Nanobody variants against a bacterial adenosylcobinamide kinase

Target sequence: MSRIVLVTGGARSGKSRLAEGMALAYGDPLGYVATGRAGDGEMAERIARHRQRRGSMWQTMEEPLLLKEVIVGHDGYFKAILVDCVTLWLSNLLFAHNDRGRVLDEVRELADVLPNLATPLVLVTNEVGAGIVPENALARTFRDLAGEANQILASAADEVHVAMCGLPLKLKG

Starting nanobody sequence: DVQLQESGGGLVQAGGSLRLSCAASGSISSLRSVGWWRQAPGKEREFVARIYSTGAKYLADSVKGRFTISIDSAENTLALQMNRLKPEDTAVYYCFALDSDNYWGQGTQVTVSS

Here is the predicted structure of the unmutated complex.
């Protein structure tokens, strides 16, 4: 059974449903790490849905920045942890540090702890680089950064899946 | 089955120090990881520190620079050295071990007075 799974896809690709299903297979209790900030209405709705689903089965942890620390701190506490999502985490880090090098260092530090974990981990990310190249420099920086981060995490993961049109395709594992 | 027993809790003034110990029924070195969590009144348990069998150590941001986690192999104990204590460190501190399953101690009270 794979311990580290990365799930990617585009907007409304079905990636969140796919990732949630993978986490549910490990049983109860489950950890849900929400990386979105409070002002994100879409993230607030996703958090609310997870708090409603199965009542006490999911425990929600809102953590926009200290992802590695939340995961390591809860290692062995849950049957699995679902992170929703890597893309927002990277955005939060870029905003906080304004330094792509520091952001990638955080990603590498996360990747480095993955072999120590006993808890199955499902990471949700996005394919942000497959679309139109943005006109503003910050958006271009983020697009490239997200692509690089996804490669680092995919290299460390046991399995990688992409969701396209609501259908899963396994890329690794 | 792993049994864990904490000791060393107590009352201390802000700025002071305490050292917590956790004794385990089996070899600590055979466990995947060992560590400390704490729970303040009316709050959820929160992670404090852990050591993996690889030697890797992790501390919560709120205690970095003030707390040190260590294993004494000769005494087969896990220790938490707590320096520059603050009133917000007041909590019940639990020893935690991870192997094929997770195990908790009974907890020891730490109270930091202003």
């Amino acid at each position: 059974m794979s311990r580290i799974v990365l799930v990617t896809g585009g907007a409304r690709s079905g990636k969140s449903r796919l990732a949630e299903g993978m986490a549910l297979a490990y049983g109860d209790p489950l950890g849900y790490v929400a990386t979105g900030r409070a002002g994100d209405g879409e993230m607030a709705e996703r958090i609310a849905r997870h708090r409603q689903r199965r009542g006490s089965m999911w425990q929600t942890m809102e953590e926009p920045l200290l992802l590695k620390e939340v995961i390591v701190g809860h290692d062995g506490y849950f049957k699995a942890i679902l992170v929703d999502c890597v893309t927002l985490w990277l955005s939060n880090l870029l905003f906080a540090h304004n330094d792509r090098g520091r952001v990638l260092d955080e990603v590498r530090e996360l990747a480095d702890v993955l072999p120590n974990l006993a808890t199955p981990l499902v990471l949700v990310t996005n394919e942000v680089g497959a679309g139109i190249v943005p006109e503003n420099a910050l958006a271009r920086t983020f697009r490239d950064l997200a692509g690089e981060a996804n490669q680092i995490l995919a290299s460390a993961a046991d399995e990688v899946h992409v969701a396209m049109c609501g259908l899963p395709l396994k890329l690794k594992g | 089955d792993v049994q864990l027993q904490e000791s060393g809790g107590g009352l201390v003034q802000a700025g002071g120090s305490l050292r917590l110990s956790c004794a385990a029924s089996g070899s600590i070195s055979s466990l995947r990881s060992v560590g400390w969590w704490r729970q303040a009144p009316g709050k959820e348990r929160e992670f404090v520190a852990r050591i993996y069998s690889t030697g890797a150590k992790y501390l919560a941001d709120s205690v970095k620079g003030r707390f040190t986690i260590s294993i004494d192999s000769a005494e087969n104990t896990l220790a938490l050295q707590m320096n520059r204590l603050k009133p917000e460190d007041t909590a019940v501190y639990y020893c935690f071990a991870l192997d094929s399953d997770n195990y908790w101690g009974q907890g020891t009270q730490v109270t930091v007075s202003s």

The site on the kinase combines helical residues (K68, E69, V72, G73, D112, V113, N116) with loop residues (L66, D75, G76, Y77, L117, A118). At the start, the nanobody's CDR2 lies over target V72, D75 and N116, CDR1 reaches A118, CDR3 meets G76, and the framework covers G73 and Y77. Both chains are numbered sequentially, without an antibody numbering scheme, and substitutions are always in the nanobody. Every structure and binding effect here is a computed estimate, and none has been measured. Each variant is compared with the reference, the best design up to that point.

1. Y58F/S100G is predicted to strengthen binding. In CDR2, F58 keeps the tyrosine's packing on target V72 and V113 and adds K68, while CDR3 position 100 makes no lasting contact before or after. In the framework, F47 gains target E69 and V72, and the backbone of D61 hydrogen-bonds to E69, although K64 loses its salt bridge to that glutamate. Broader packing on the helix may explain the gain. Both substitutions enter the reference.

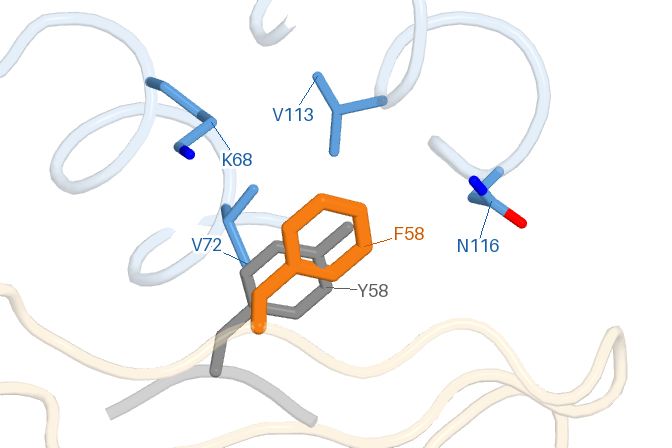
Y58F beside target K68, V72, V113 and N116, with the old side chain gray, the new one orange and the target's residues blue. Here and below, any dashes link polar atoms that lie close in one sampled model; the text goes by what most predictions agree on, which may be fewer bonds.

2. With R50G/T54S/F58E, computed binding drops sharply, and the nanobody has no reliable placement. In the reference CDR2, R50 hydrogen-bonds to the backbone of target V72 and D75, T54 bonds to target N116, and F58 covers the valines. Glycine cannot reach that backbone and glutamate suits a nonpolar patch poorly, so either could be responsible.

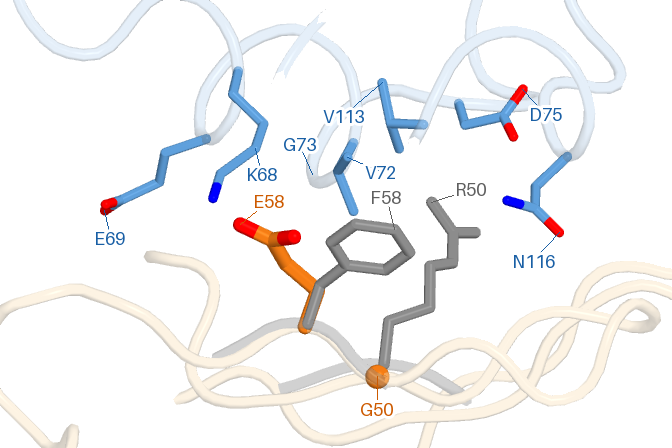
F58E and R50G laid onto the reference pose, near target K68, V72, D75 and V113.

3. Y52Q/L98R makes predicted affinity much lower, leaving the binding mode uncertain. The substitutions remove the CDR2 ring that hydrogen-bonds to target D75 and rests on N116, along with the CDR3 leucine against target D75 and G76. A nearby aspartate is apparently not enough to make an arginine pay off in this pair.

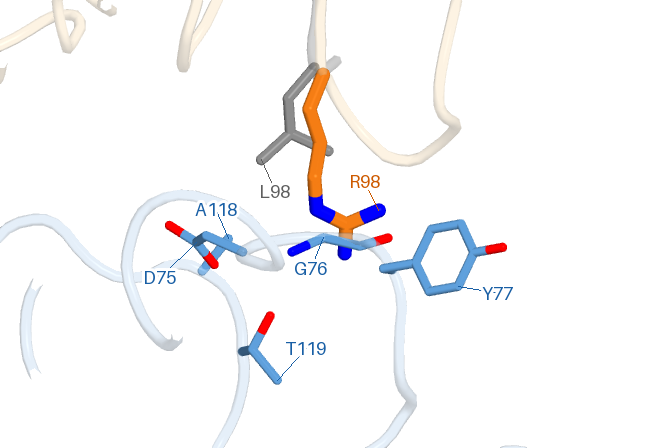
L98R on the reference pose, beside target D75, G76 and Y77.

4. For R50M/T54L, the modelled interaction gets far weaker and no dependable complex emerges. Both new side chains are nonpolar. Methionine cannot donate R50's hydrogen bonds to the target backbone, and leucine cannot replace T54's bond to target N116, which plausibly leaves polar groups without partners.

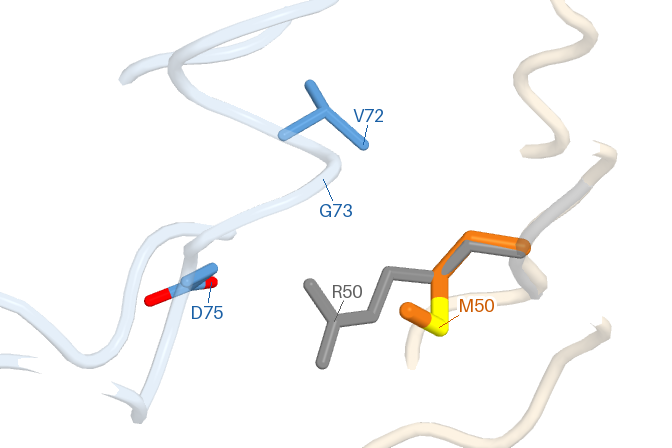
R50M overlaid on the reference pose at target V72, G73 and D75.

5. R32I/F58R/N102G greatly reduces predicted binding, and the nanobody's position is unresolved. Isoleucine cannot make the bonds from R32 in CDR1 to the backbone of target N116 and L117, and glycine lacks the side chain with which N102 in CDR3 can reach target G76. R58 would also bring positive charge near target K68. These effects cannot be separated.

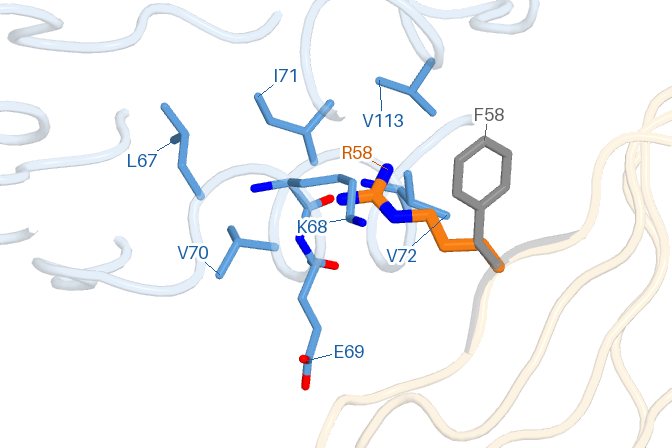
F58R placed on the reference pose, near target K68, E69, V72 and V113.

6. Y52E/F58Y/N102W is predicted to weaken binding severely, with no trustworthy pose. Tyrosine at 58 restores the starting residue, so suspicion falls on the other two. E52 would face a like charge in target D75, and W102 puts a bulky ring where a small amide bonded to the backbone of target G76.

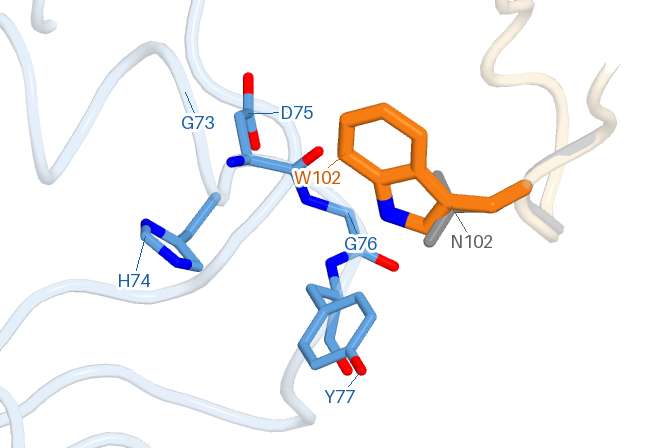
N102W on the reference pose, beside target D75, G76 and Y77.

7. Computed binding for T54Q/A56L/F58K goes down steeply, and no clear arrangement is found. T54 bonded to target N116 and A56 only grazed it, so larger residues may crowd that spot. K58 also trades the ring on target V72 and V113 for a charge that could repel target K68.

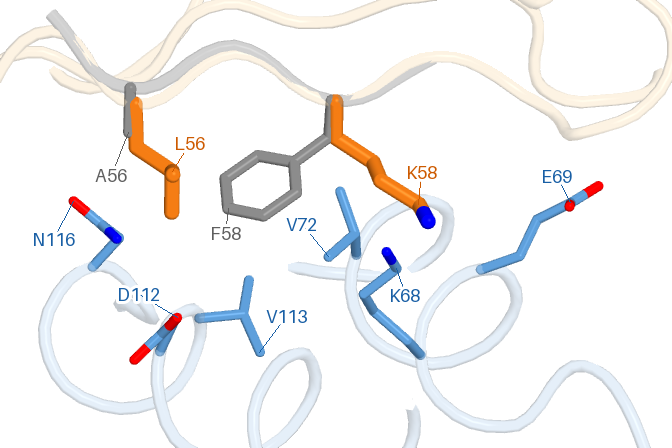
F58K and A56L laid onto the reference pose, near target K68, V72, V113 and N116.

8. R32K/R50L gives much lower predicted affinity. K32 keeps the backbone bond to target N116 and the packing on A118 but loses L117. L50 retains only packing on target V72, giving up both backbone bonds. Nanobody F58 also leaves target V72, and N102 releases target G76. A new salt bridge from nanobody K64 to target E109 does not compensate, and framework D61 now lies near the like charge of target E106.

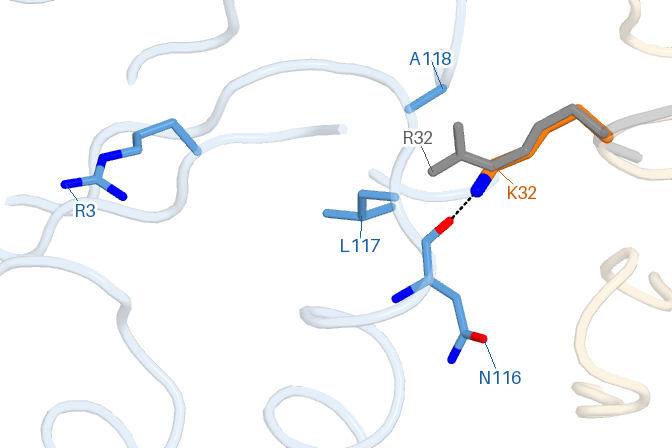
R32K beside target R3, N116, L117 and A118.

9. With Y52W/F58Y, predicted binding is greatly reduced and the docking becomes unreliable. The starting design accommodates Y58, so tryptophan is the likelier cause. It is aromatic, but is larger than Y52 and lacks the hydroxyl suited to bonding with target D75.

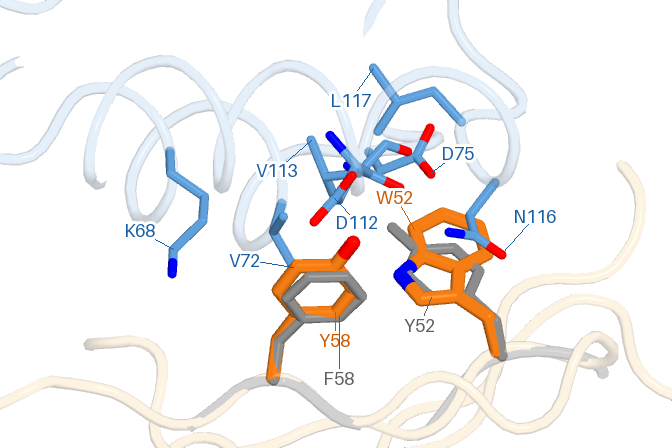
Y52W and F58Y on the reference pose, among target V72, D75, V113 and N116.

10. R32H/S53N/T54S makes the modelled interaction stronger. H32 keeps the backbone bond to target N116 and the packing on A118, but drops the bond to L117. S54 preserves the hydrogen bond to target N116, and CDR2 position 53 stays clear of the target. The contacts do not explain the gain, though a mostly neutral histidine might ease the repulsion from target R3 seen in the starting design. All three substitutions are carried forward.

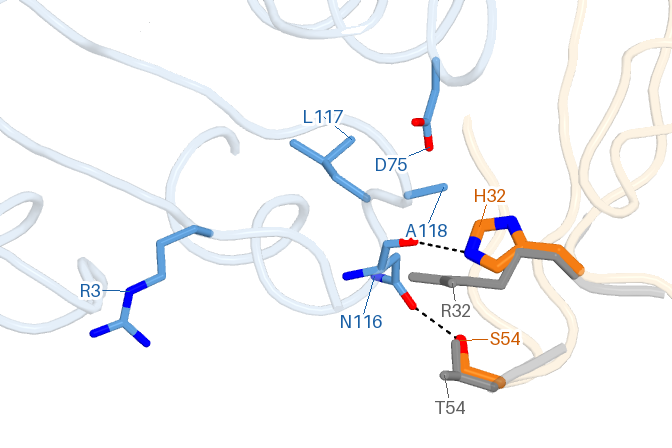
R32H and T54S near target R3, N116, L117 and A118.

11. R50K/L98S is predicted to weaken binding substantially. K50 still bonds to the backbone of target V72 and D75 but no longer packs on V72. S98 only brushes target G76, where leucine covered both D75 and G76. Nanobody F47 and F58 lose target E69 and K68, respectively. This suggests that the backbone bonds are insufficient without the surrounding packing.

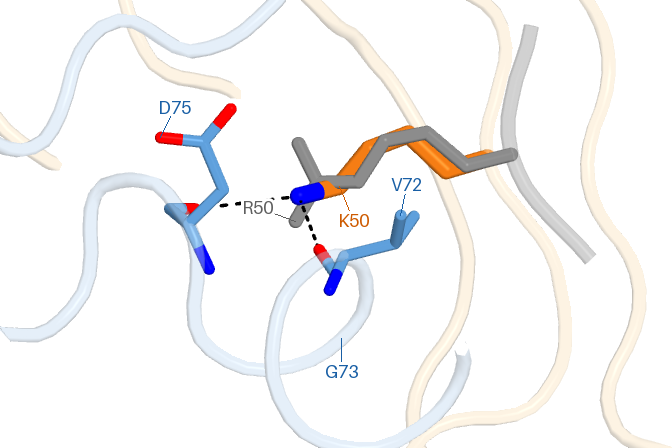
R50K at target V72, G73 and D75.

12. For Y52F/A56S, computed binding goes down. F52 still packs on target V72 and N116 but cannot hydrogen-bond to D75, while S56, like alanine, hardly meets target N116. Nanobody R50 gains a salt bridge with target D75, and F47 loses target E69. The missing hydroxyl is a likely cause, although it is not isolated.

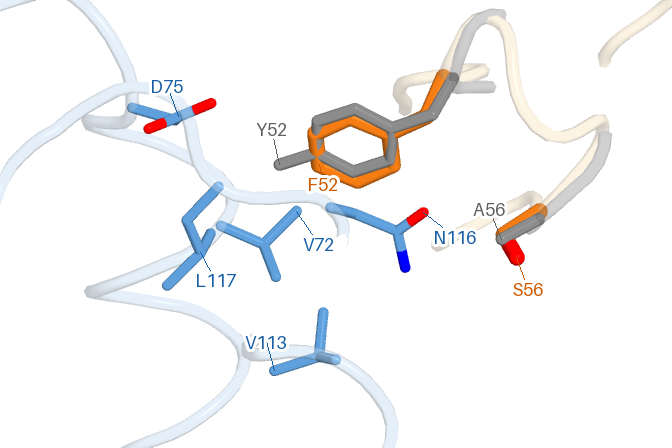
Y52F and A56S beside target V72, D75 and N116.

13. Y52V/S54K lowers predicted affinity drastically, and the complex is poorly defined. Valine offers neither the reach of the Y52 ring nor its bond to target D75. Lysine puts a long, charged chain where a short serine bonded to target N116.

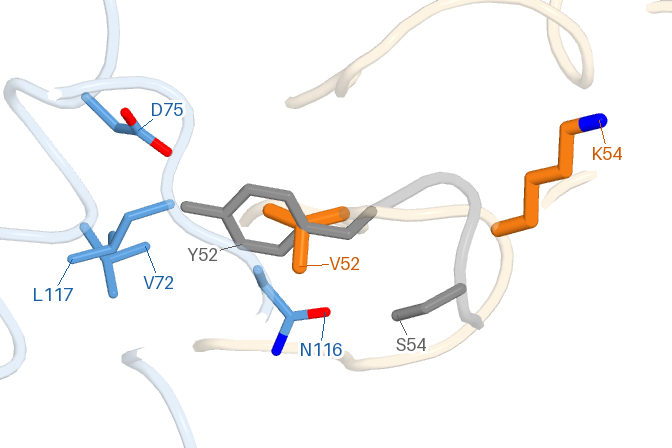
Y52V and S54K overlaid on the reference pose, near target V72, D75 and N116.

14. With F58Y/F96M, predicted binding is improved. Y58 keeps the packing on target K68, V72 and V113 and adds a hydrogen bond to N116, which it did not make in the starting design. Framework W37 gains a hydrogen bond to target Y77, while position 96 in CDR3 has no persistent contact either way. The new bonds probably help, but an indirect effect of M96 is also possible. This variant becomes the reference.

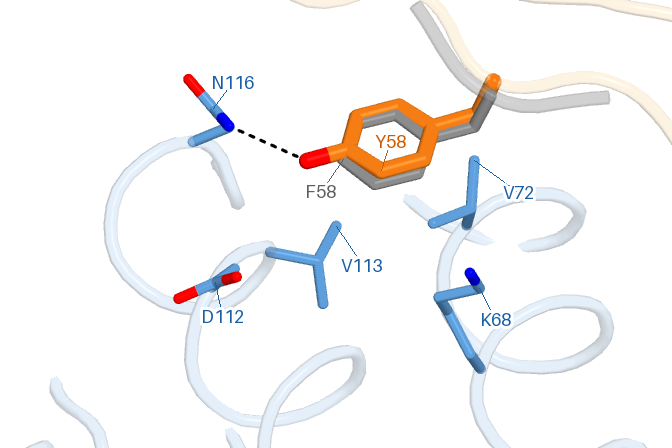
F58Y among target K68, V72, V113 and N116.

15. R50L/A56I leaves the modelled interaction much weaker. Leucine again packs only on target V72, forfeiting the backbone bonds and the salt bridge that R50 makes with target D75 in this reference. I56 adds no real contact with target N116, and Y58 loses its bond there. Two large losses now share R50L, which points to the arginine.

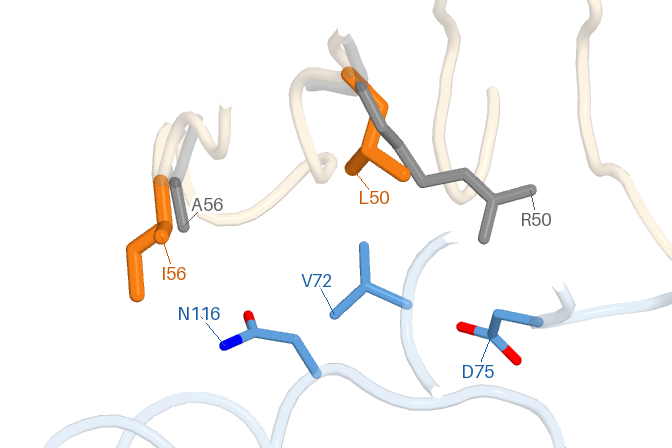
R50L and A56I near target V72, D75 and N116.

16. Y52V/Y58L sends computed binding far down, with no settled binding mode. Both CDR2 tyrosines become aliphatic, removing the hydroxyls that bond to target D75 and N116 and shrinking the surface available for packing. Hydrophobicity alone does not seem to replace the pair.

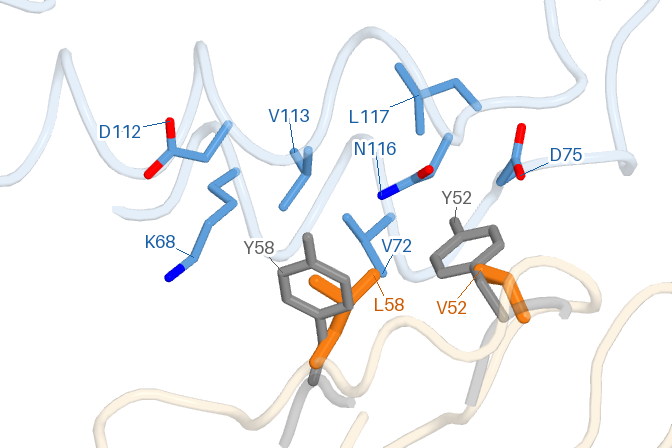
Y58L and Y52V among target K68, V72, D75, V113 and N116.

17. Predicted affinity is far lower for Y52F/S54T, whose placement is uncertain. Threonine at 54 bonded to target N116 in earlier references, so the loss of Y52's bond to target D75 is the more likely problem. The contacts do not show why the drop exceeds that of variant 12.

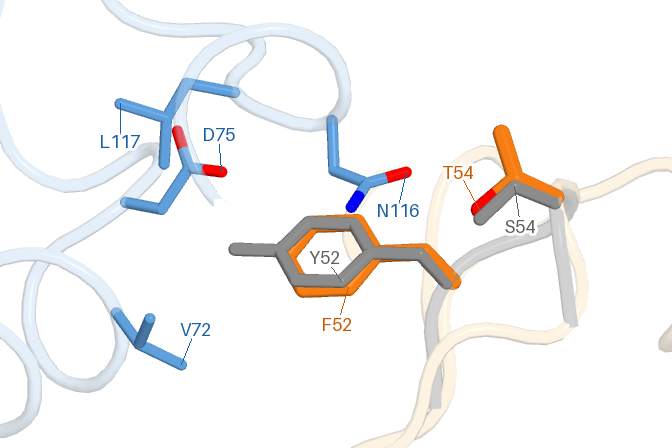
Y52F and S54T on the reference pose, beside target V72, D75 and N116.

18. Y52K/L98Y is predicted to weaken binding heavily and yields no convincing complex. Lysine could in principle pair with target D75, but it gives up the ring on target N116. Tyrosine may be too bulky for the place L98 fills against target D75 and G76.

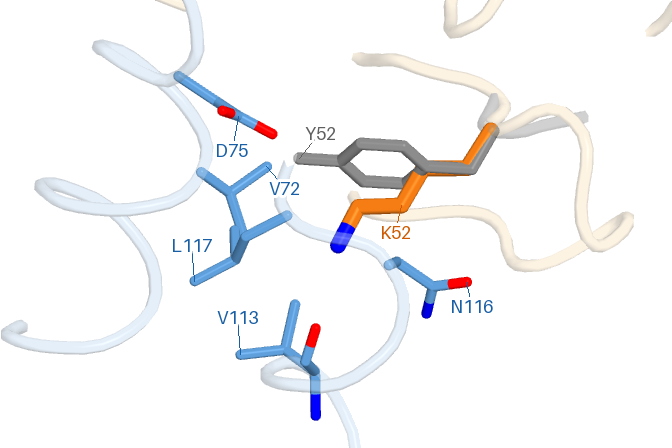
Y52K laid onto the reference pose, near target V72, D75 and N116.

The best design overall is variant 14, with a confidently modelled interface and far stronger predicted binding than the start. It carries R32H/S53N/T54S/F96M/S100G, and position 58 is tyrosine again.

Final nanobody sequence: DVQLQESGGGLVQAGGSLRLSCAASGSISSLHSVGWWRQAPGKEREFVARIYNSGAKYLADSVKGRFTISIDSAENTLALQMNRLKPEDTAVYYCMALDGDNYWGQGTQVTVSS

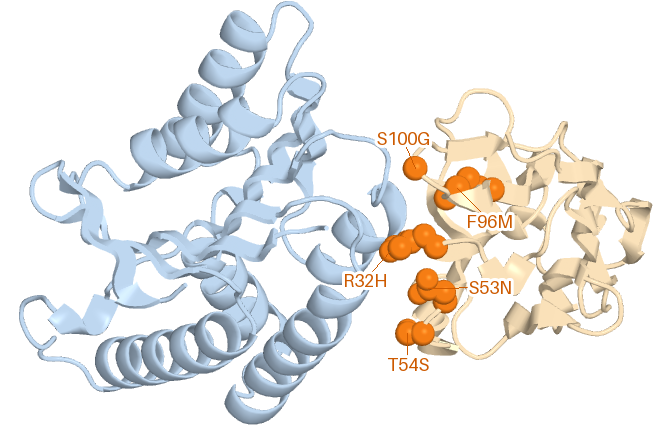
The final complex, with the target pale blue, the nanobody pale orange and the side chains that differ from the start as orange spheres.

For this target, the predictions favor a CDR2 that combines packing with hydrogen bonding around target V72, D75 and N116. They favor arginine at 50, which reaches the target backbone and pairs with D75, and tyrosine at 52, whose hydroxyl also bonds to D75. Position 58 suits an aromatic ring over target K68, V72 and V113, with tyrosine able to bond to N116 as well. Position 54 suits a small hydroxyl residue facing that asparagine.

Around this core, the preferred design has H32 at target N116 and A118, L98 and N102 at target G76, and framework W37, F47 and W104 across target E69, V72, G73 and Y77. The framework contacts are never tested by substitution.

The predictions argue against replacing R50 or Y52, even with lysine or phenylalanine, and against charged or aliphatic residues at 58, large residues at 54 or 56, and loss of L98 or N102. Every variant combines substitutions, so these preferences are inferences, firmest at 50 and 52, where many different combinations all reduce computed binding.